# Side-chain changes in a minibinder against a Lin1244/Lin1753-like protein

The site poses a mixed chemical problem: a helical surface sets leucine and tyrosine among charged side chains, and the neighboring loops are largely polar. A binder must cover the nonpolar parts without leaving buried polar groups unpaired. The target is a Lin1244/Lin1753-like N-terminal domain-containing protein from a marine metagenome, possibly just one domain of it.

Target sequence: MKKKTKKGRPRRYDADYFPHYCRPNTPLEIIIDKYGNEGYAFYYRLQELLGRTNGHSYGYDSELKREYFAKATGVDRKKAEMFINFLCELGEIDKKCWKQDSVIWWQNFVDSLEKLYKKRANDLPTYDDVPTYDESQQV

Starting binder, 71 residues: QKVLTMKEAADIMFQAQRGAQPKGEDTSVELRIKESKDGKFAIVTIITRTYKDGKLRTETKTYLVDLTLNQ

In silico complex, binder last:
Amino acid sequence: MKKKTKKGRPRRYDADYFPHYCRPNTPLEIIIDKYGNEGYAFYYRLQELLGRTNGHSYGYDSELKREYFAKATGVDRKKAEMFINFLCELGEIDKKCWKQDSVIWWQNFVDSLEKLYKKRANDLPTYDDVPTYDESQQV
Amino acid sequence: QKVLTMKEAADIMFQAQRGAQPKGEDTSVELRIKESKDGKFAIVTIITRTYKDGKLRTETKTYLVDLTLNQ
């Protein structure tokens, strides 16, 4: 049994794991059918990236963020954007967030973390929320 | 005070998020990127938070990136 101190629980807005169901869902079947193992890898590498990103949204609005995204998902930028657009067409990546804000938001993935967040001091993030540990939103 | 290229910064962020962690420690790595308005520079801040034995430790590393190098 893990006991907490009287100083309370720290907030946490990233995840080190997520449920990987053995039975594929329809979007995953479609990306595998069209793109094979590369599609499978991108699907899960993107979820891994979103999981470890505070707030589970990924801003795709600067050159460094685009460079890091490609490195983290293991494909070049052209292919990364092709896969993002494909997941938007499949209804997994939110099309409005992507087109309007250049932000990758995947509601079904975030919802899959609900059980993890029940153990935390803070609720499951929403698209409009900004994670707060302290005042470090600044430089 | 070394100024990083874009590729070096991406590598440092990638390795920071892939590091193995000792058993019994919950670790999160936050990456913050703030790009200058002229697009020539970025500040990368890597914040490592480790929760162990009911205590939170925070470690921060900051890097300056010249976005005009390796373009």

Every structure and binding outcome here is computed, with nothing measured experimentally. Each variant is made from, and compared with, the best design so far, and all changes are to the binder.

## 1. L67W

Binder L67, in a loop, only grazes target L64. With tryptophan here, computed binding goes down, and the starting design stays. W67 packs against target E63 and L64, while binder D11 stops packing on target K71. These contacts do not clearly explain the decline.

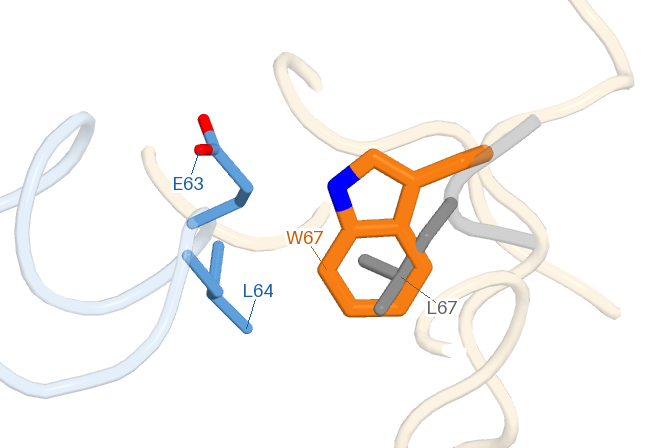
L67W beside target E63 and L64, with the old side chain gray, the new one orange and target residues blue. In every panel, a dashed line is a polar contact in that particular model; the description keeps to bonds found in a majority of the models.

## 2. A9W

Binder A9, in helix 1, rests against target L64. Tryptophan is predicted to diminish binding and is not kept. The variant has no reliable docked position, so its contacts are unknown. A space suited to a methyl group may be unable to take an indole ring.

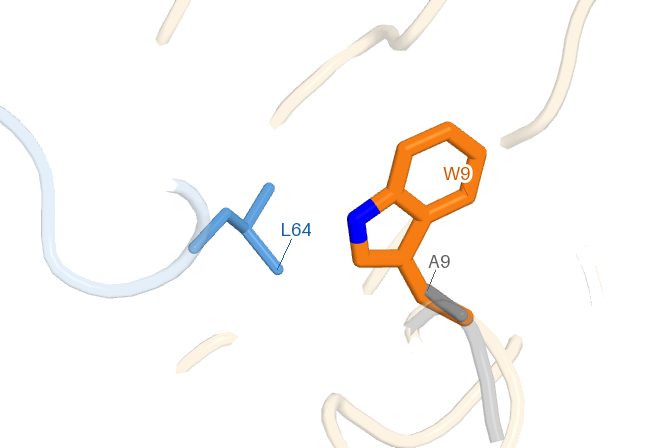
A9W with target L64.

## 3. A10V

Binder A10, next along the helix, lies against target Y68. Valine is predicted to boost binding and is carried forward. V10 reaches target E67, Y68 and K71, probably filling space that alanine leaves open. The gain comes despite the loss of binder K7's salt bridge to target E67 and of some packing by binder M6 and D11.

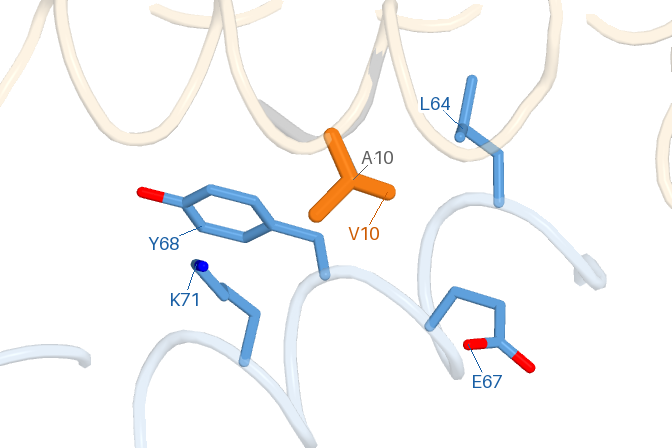
A10V among target L64, E67, Y68 and K71.

## 4. F14W/Y51F

Binder F14, in helix 1, contacts target Y68, K71 and A72, and Y51, in strand 2, lies on target R9 and P10. Computed binding goes up, and both changes are kept. Each new ring retains the same partners. Binder Q21 gains a hydrogen bond to target D16, while D11 loses its salt bridge to target K71. The larger indole may cover the helix better, or removing the tyrosine hydroxyl may ease burial, but the two effects cannot be separated.

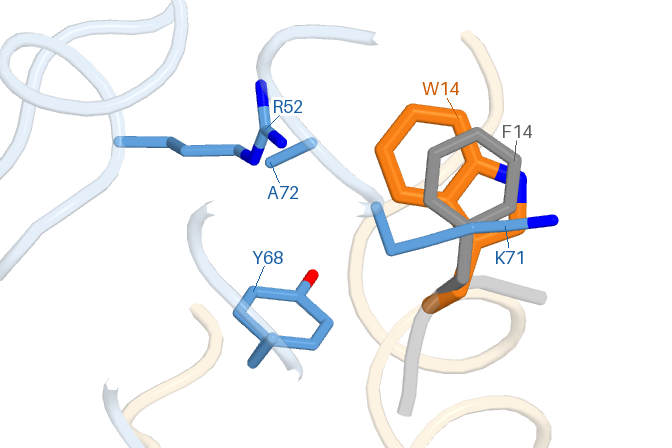
F14W with target R52, Y68, K71 and A72.

## 5. R49L

In strand 2, binder R49 packs against target Y133. Leucine lowers computed binding, so arginine stays. L49 finds no lasting partner, and binder L56 loses touch with target Q137. Arginine's length and flat, charged tip probably suit the tyrosine ring in a way that a shorter hydrocarbon cannot.

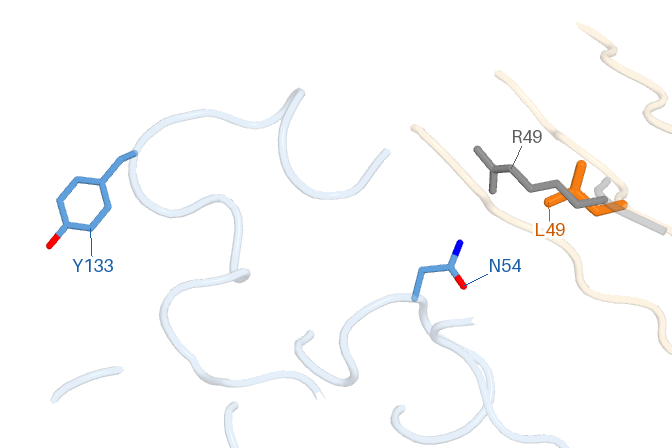
R49L near target N54 and Y133.

## 6. L31G/A42E/R49M

Binder L31, in strand 1, packs on target Y68. In strand 2, A42 brushes target L64 and R49 lies against target Y133. The combination is predicted to diminish binding sharply and is dropped.

The binder shifts on the target. G31 and M49 make no persistent contact, E42 hydrogen-bonds to the backbone of target E63, and binder Q17 and Q21 lose hydrogen bonds to target Y68 and D16. Lost packing on both tyrosines is a plausible cause, and glycine may also loosen the strand.

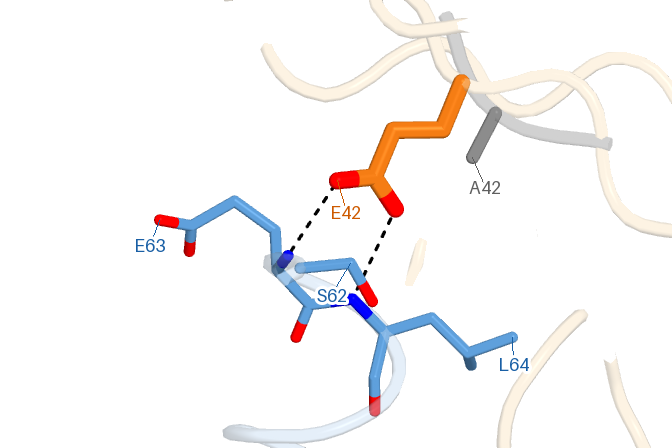
A42E beside target S62, E63 and L64.

## 7. M13V/L56M

Binder M13, in helix 1, spans target L64 and Y68, while L56, in strand 3, touches target P10 and Q137. Computed binding falls steeply, and neither change is kept. The model cannot place this variant with confidence. Valine is shorter than methionine and less favorable in a helix, so it may leave a gap, although L56M could also contribute.

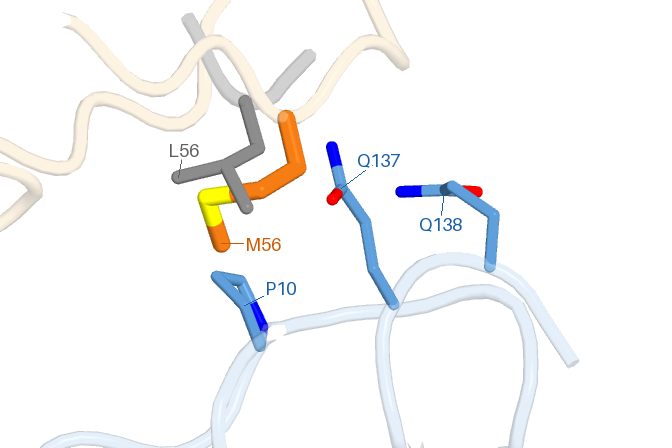
L56M, laid onto the earlier design's pose, with target P10, Q137 and Q138.

## 8. M6L

Binder M6, early in helix 1, contacts target E67. Leucine leaves computed binding essentially unchanged, and methionine stays. L6 adds packing on target L64, but contacts with target R9, R12 and D16 are lost elsewhere. Either nonpolar side chain appears adequate here.

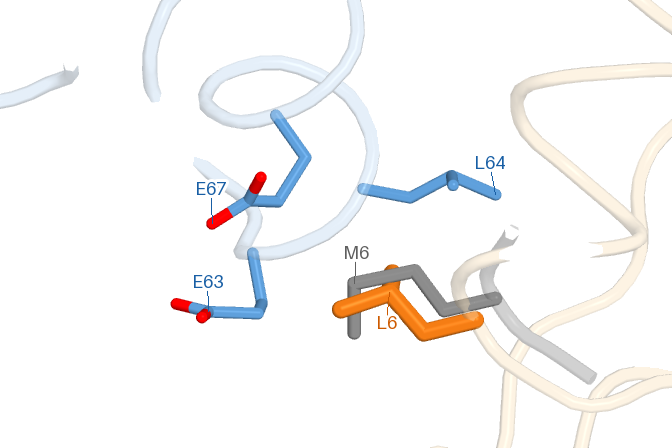
M6L with target E63, L64 and E67.

## 9. W14Q/D26W/T27K

Binder W14 covers target Y68, K71 and A72. In strand 1, D26 forms a salt bridge with target R9, and T27 makes a backbone hydrogen bond to target R12. Predicted binding holds about level, and the changes are not adopted.

Q14 retains only target K71, K27 makes glancing contacts, and binder Q17 and Q21 lose their hydrogen bonds. However, W26 packs on target P10 and R12, and binder S28 hydrogen-bonds to target D14. Gains on this loop may offset losses on the helices.

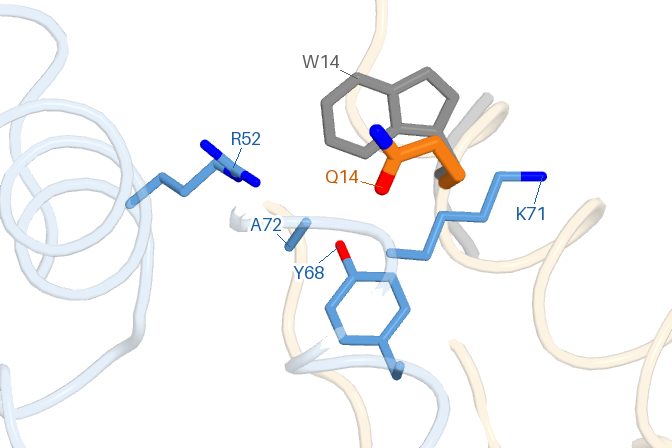
W14Q with target R52, Y68, K71 and A72.

## 10. Q17L/V44L/V65L

Binder Q17, in helix 1, hydrogen-bonds to target R52 and Y68. Binder V44 and V65, in strands 2 and 3, lightly touch target L64. Computed binding goes far down, and the variant is discarded. No dependable binding arrangement emerges. L17 would put hydrocarbon against polar groups, while the other leucines might crowd the binder's fold, so the cause remains open.

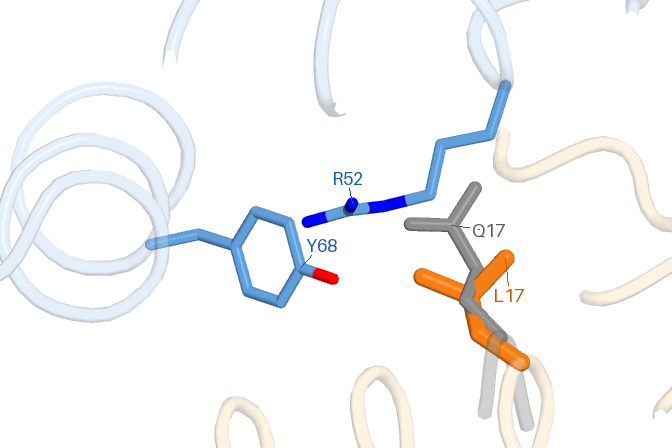
Q17L with target R52 and Y68.

## 11. Q17E/D26E

Binder Q17 bridges target R52 and Y68, and D26 pairs with target R9. With glutamate at both positions, computed binding is much the same, and the best design so far stands. E17 forms a salt bridge with R52 and keeps the hydrogen bond to Y68, while E26 pairs with target R9 and R12. The cost of stripping water from charged groups may cancel the added attraction.

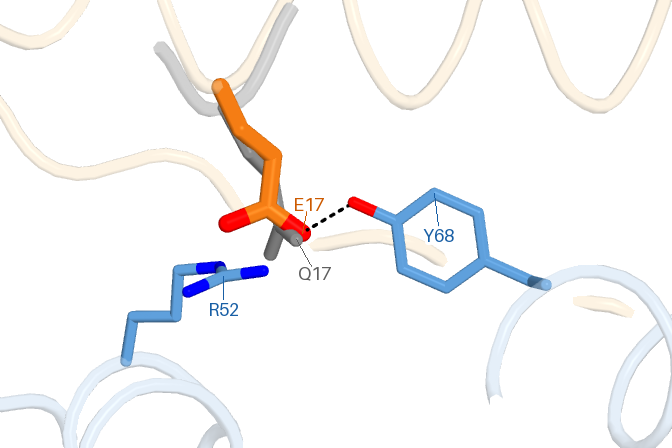
Q17E beside target R52 and Y68.

## 12. Q21R/E30Q/V65F

Binder Q21, in a loop, hydrogen-bonds to target D16, and E30, in strand 1, does so to target N54. Binder V65 skims target L64. Together the changes are predicted to diminish binding, and none is retained.

R21 hardly reaches D16 despite their opposite charges, Q30 packs on N54 without the hydrogen bond, and F65 has no stable target contact. Each hydrogen bond also disappears in other variants without a net penalty, so these losses are an incomplete explanation.

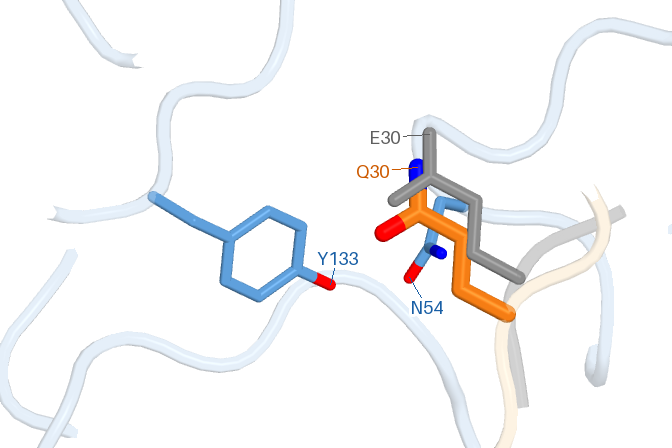
E30Q near target N54 and Y133.

## 13. I33V/L56Y/T58I

Binder I33, in strand 1, packs on target L64 and K65. In strand 3, L56 touches target P10 and Q137, and T58 has no regular partner. Computed binding goes up, and all three changes are carried forward.

V33 keeps the same contacts. Y56 packs on target P10, D134, E135 and S136, and its backbone hydrogen-bonds to that of target Q137. I58 grazes the same C-terminal stretch, while binder Q21 loses its hydrogen bond to target D16. The broad tyrosine ring may help hold the target's two terminal regions against the binder, though it is not tested alone.

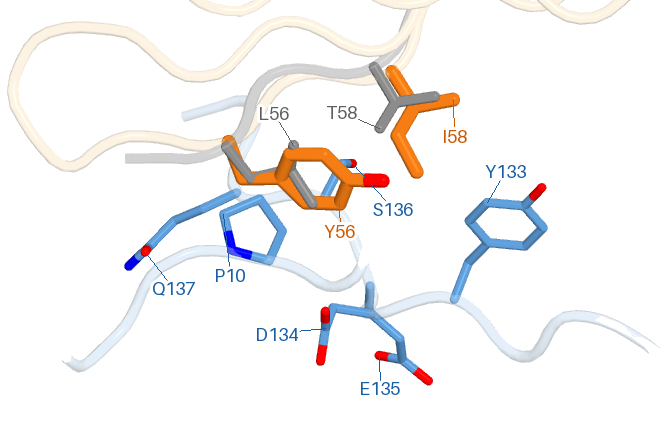
L56Y/T58I with target P10 and the stretch from Y133 to Q137.

## 14. V10Y

Binder V10 sits among target E67, Y68 and K71. Tyrosine is predicted to diminish binding greatly, so valine remains. Y10 still touches Y68 and K71 but not E67, and binder W14 no longer packs on K71. Given the gain from alanine to valine, this space seems to reward modest bulk but to be too tight for a large ring.

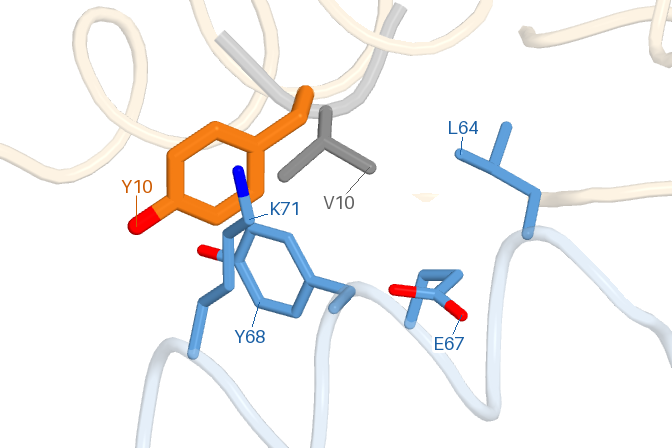
V10Y among target L64, E67, Y68 and K71.

## 15. M6F

Binder M6 now lies against target E63 and E67. Phenylalanine makes little difference to computed binding and is not kept. F6 adds target L64, but binder M13 loses that contact, and V10 loses target Y68 and K71. The ring seems to redistribute packing along the helix without improving it.

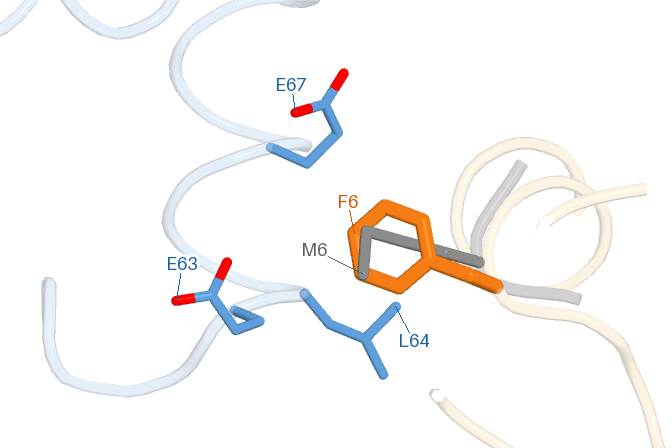
M6F with target E63, L64 and E67.

## 16. P22A/E30D/K55R

Binder P22, in a loop, and K55, in strand 3, have no consistent target partners, while E30 hydrogen-bonds to target N54. Predicted binding is about unchanged, and the variant is set aside.

A22 stays clear of the target, R55 brushes target S136 and Q137, and the shorter D30 packs on N54 without a hydrogen bond. Binder Q17 also loses its hydrogen bonds. New ones, from binder V29 to target N54 and from Y56 to the backbone of target R11, may compensate.

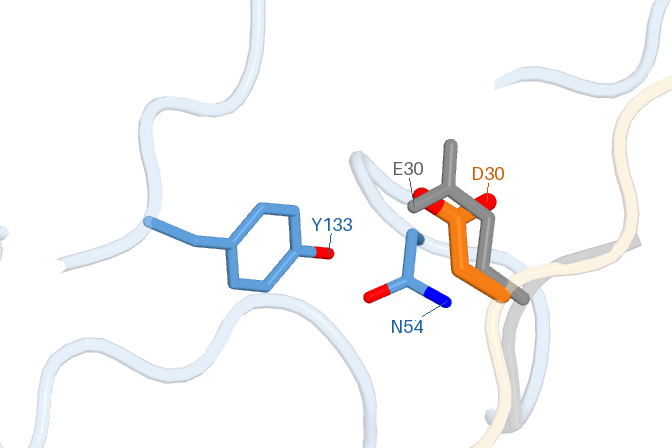
E30D near target N54 and Y133.

## 17. M6L/Q17E/K55R

Binder M6 contacts target E63 and E67, Q17 bonds to target R52 and Y68, and K55 has no settled partner. Computed binding stays roughly level, leaving the best design so far in place.

L6 packs on target L64 and E67, E17 again pairs with R52 while bonding to Y68, and R55 packs on target Q137 and V139. Binder Y56 gains a backbone hydrogen bond to V139 but leaves target P10, so gains and losses may balance.

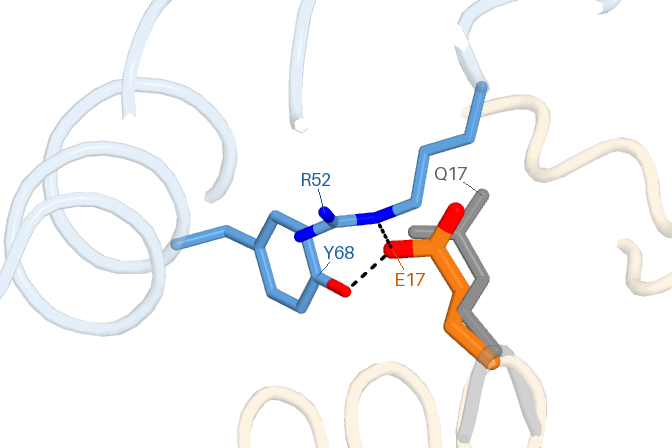
Q17E with target R52 and Y68.

## 18. E35K

Binder E35, in strand 1, rests on target S62. Reversing its charge has no clear effect on computed binding, and glutamate stays. K35 only skims target D61 and S62, and binder M6 picks up target L64. Position 35 probably lies too near the solvent for its charge to matter much.

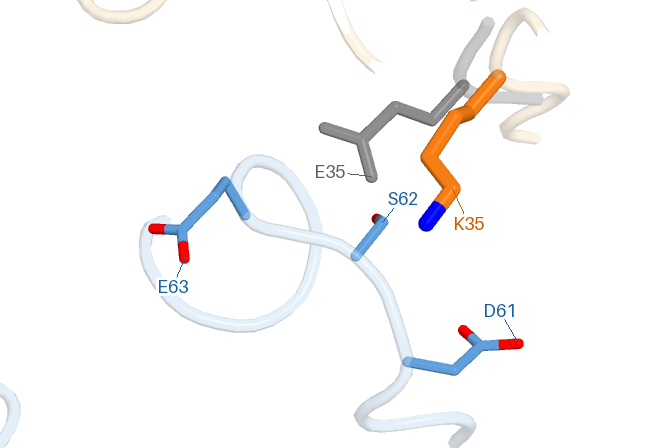
E35K beside target D61, S62 and E63.

## The best design

Variant 13 is the best overall, carrying A10V/F14W/I33V/Y51F/L56Y/T58I. Its computed binding is far above that of the start, and its interface is predicted with confidence.

Final sequence: QKVLTMKEAVDIMWQAQRGAQPKGEDTSVELRVKESKDGKFAIVTIITRTFKDGKYRIETKTYLVDLTLNQ

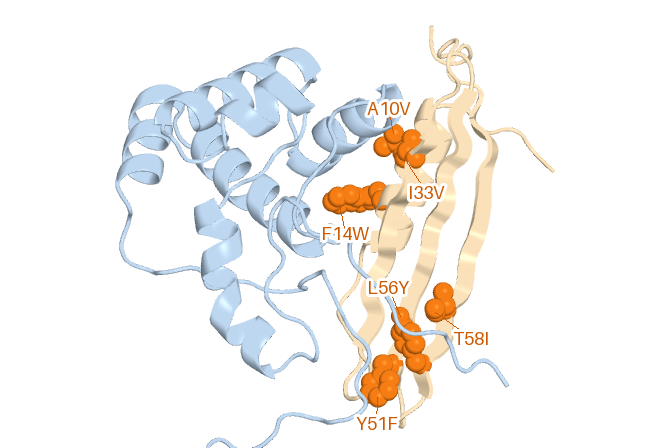
The final complex, with the target pale blue, the binder pale orange and side chains that differ from the start as orange spheres.

## What the target wants

The predictions favor a closely fitted nonpolar face over target L64 and Y68, formed by binder A9, V10, M13 and W14 with L31 and V33. Position 9 appears to need a small side chain and position 10 a modest, branched one. Long nonpolar residues at 13 and 31 and a ring at 14 are reasonable choices, although the evidence comes from combined changes. At position 17, glutamine or glutamate suits target R52 and Y68.

On the target's loops, the predictions favor binder R49 against Y133, F51 against P10, and Y56 between P10 and the C-terminal stretch. Binder positions 6 and 35 tolerate the substitutions tried.

The predictions argue against large rings at binder positions 9, 10 and 67 and against leucine at 49. They also warn against the combinations that shorten M13 or L31 or make Q17 nonpolar. Extra salt bridges bring no clear computed gain, whereas each improving variant adjusts nonpolar or aromatic packing.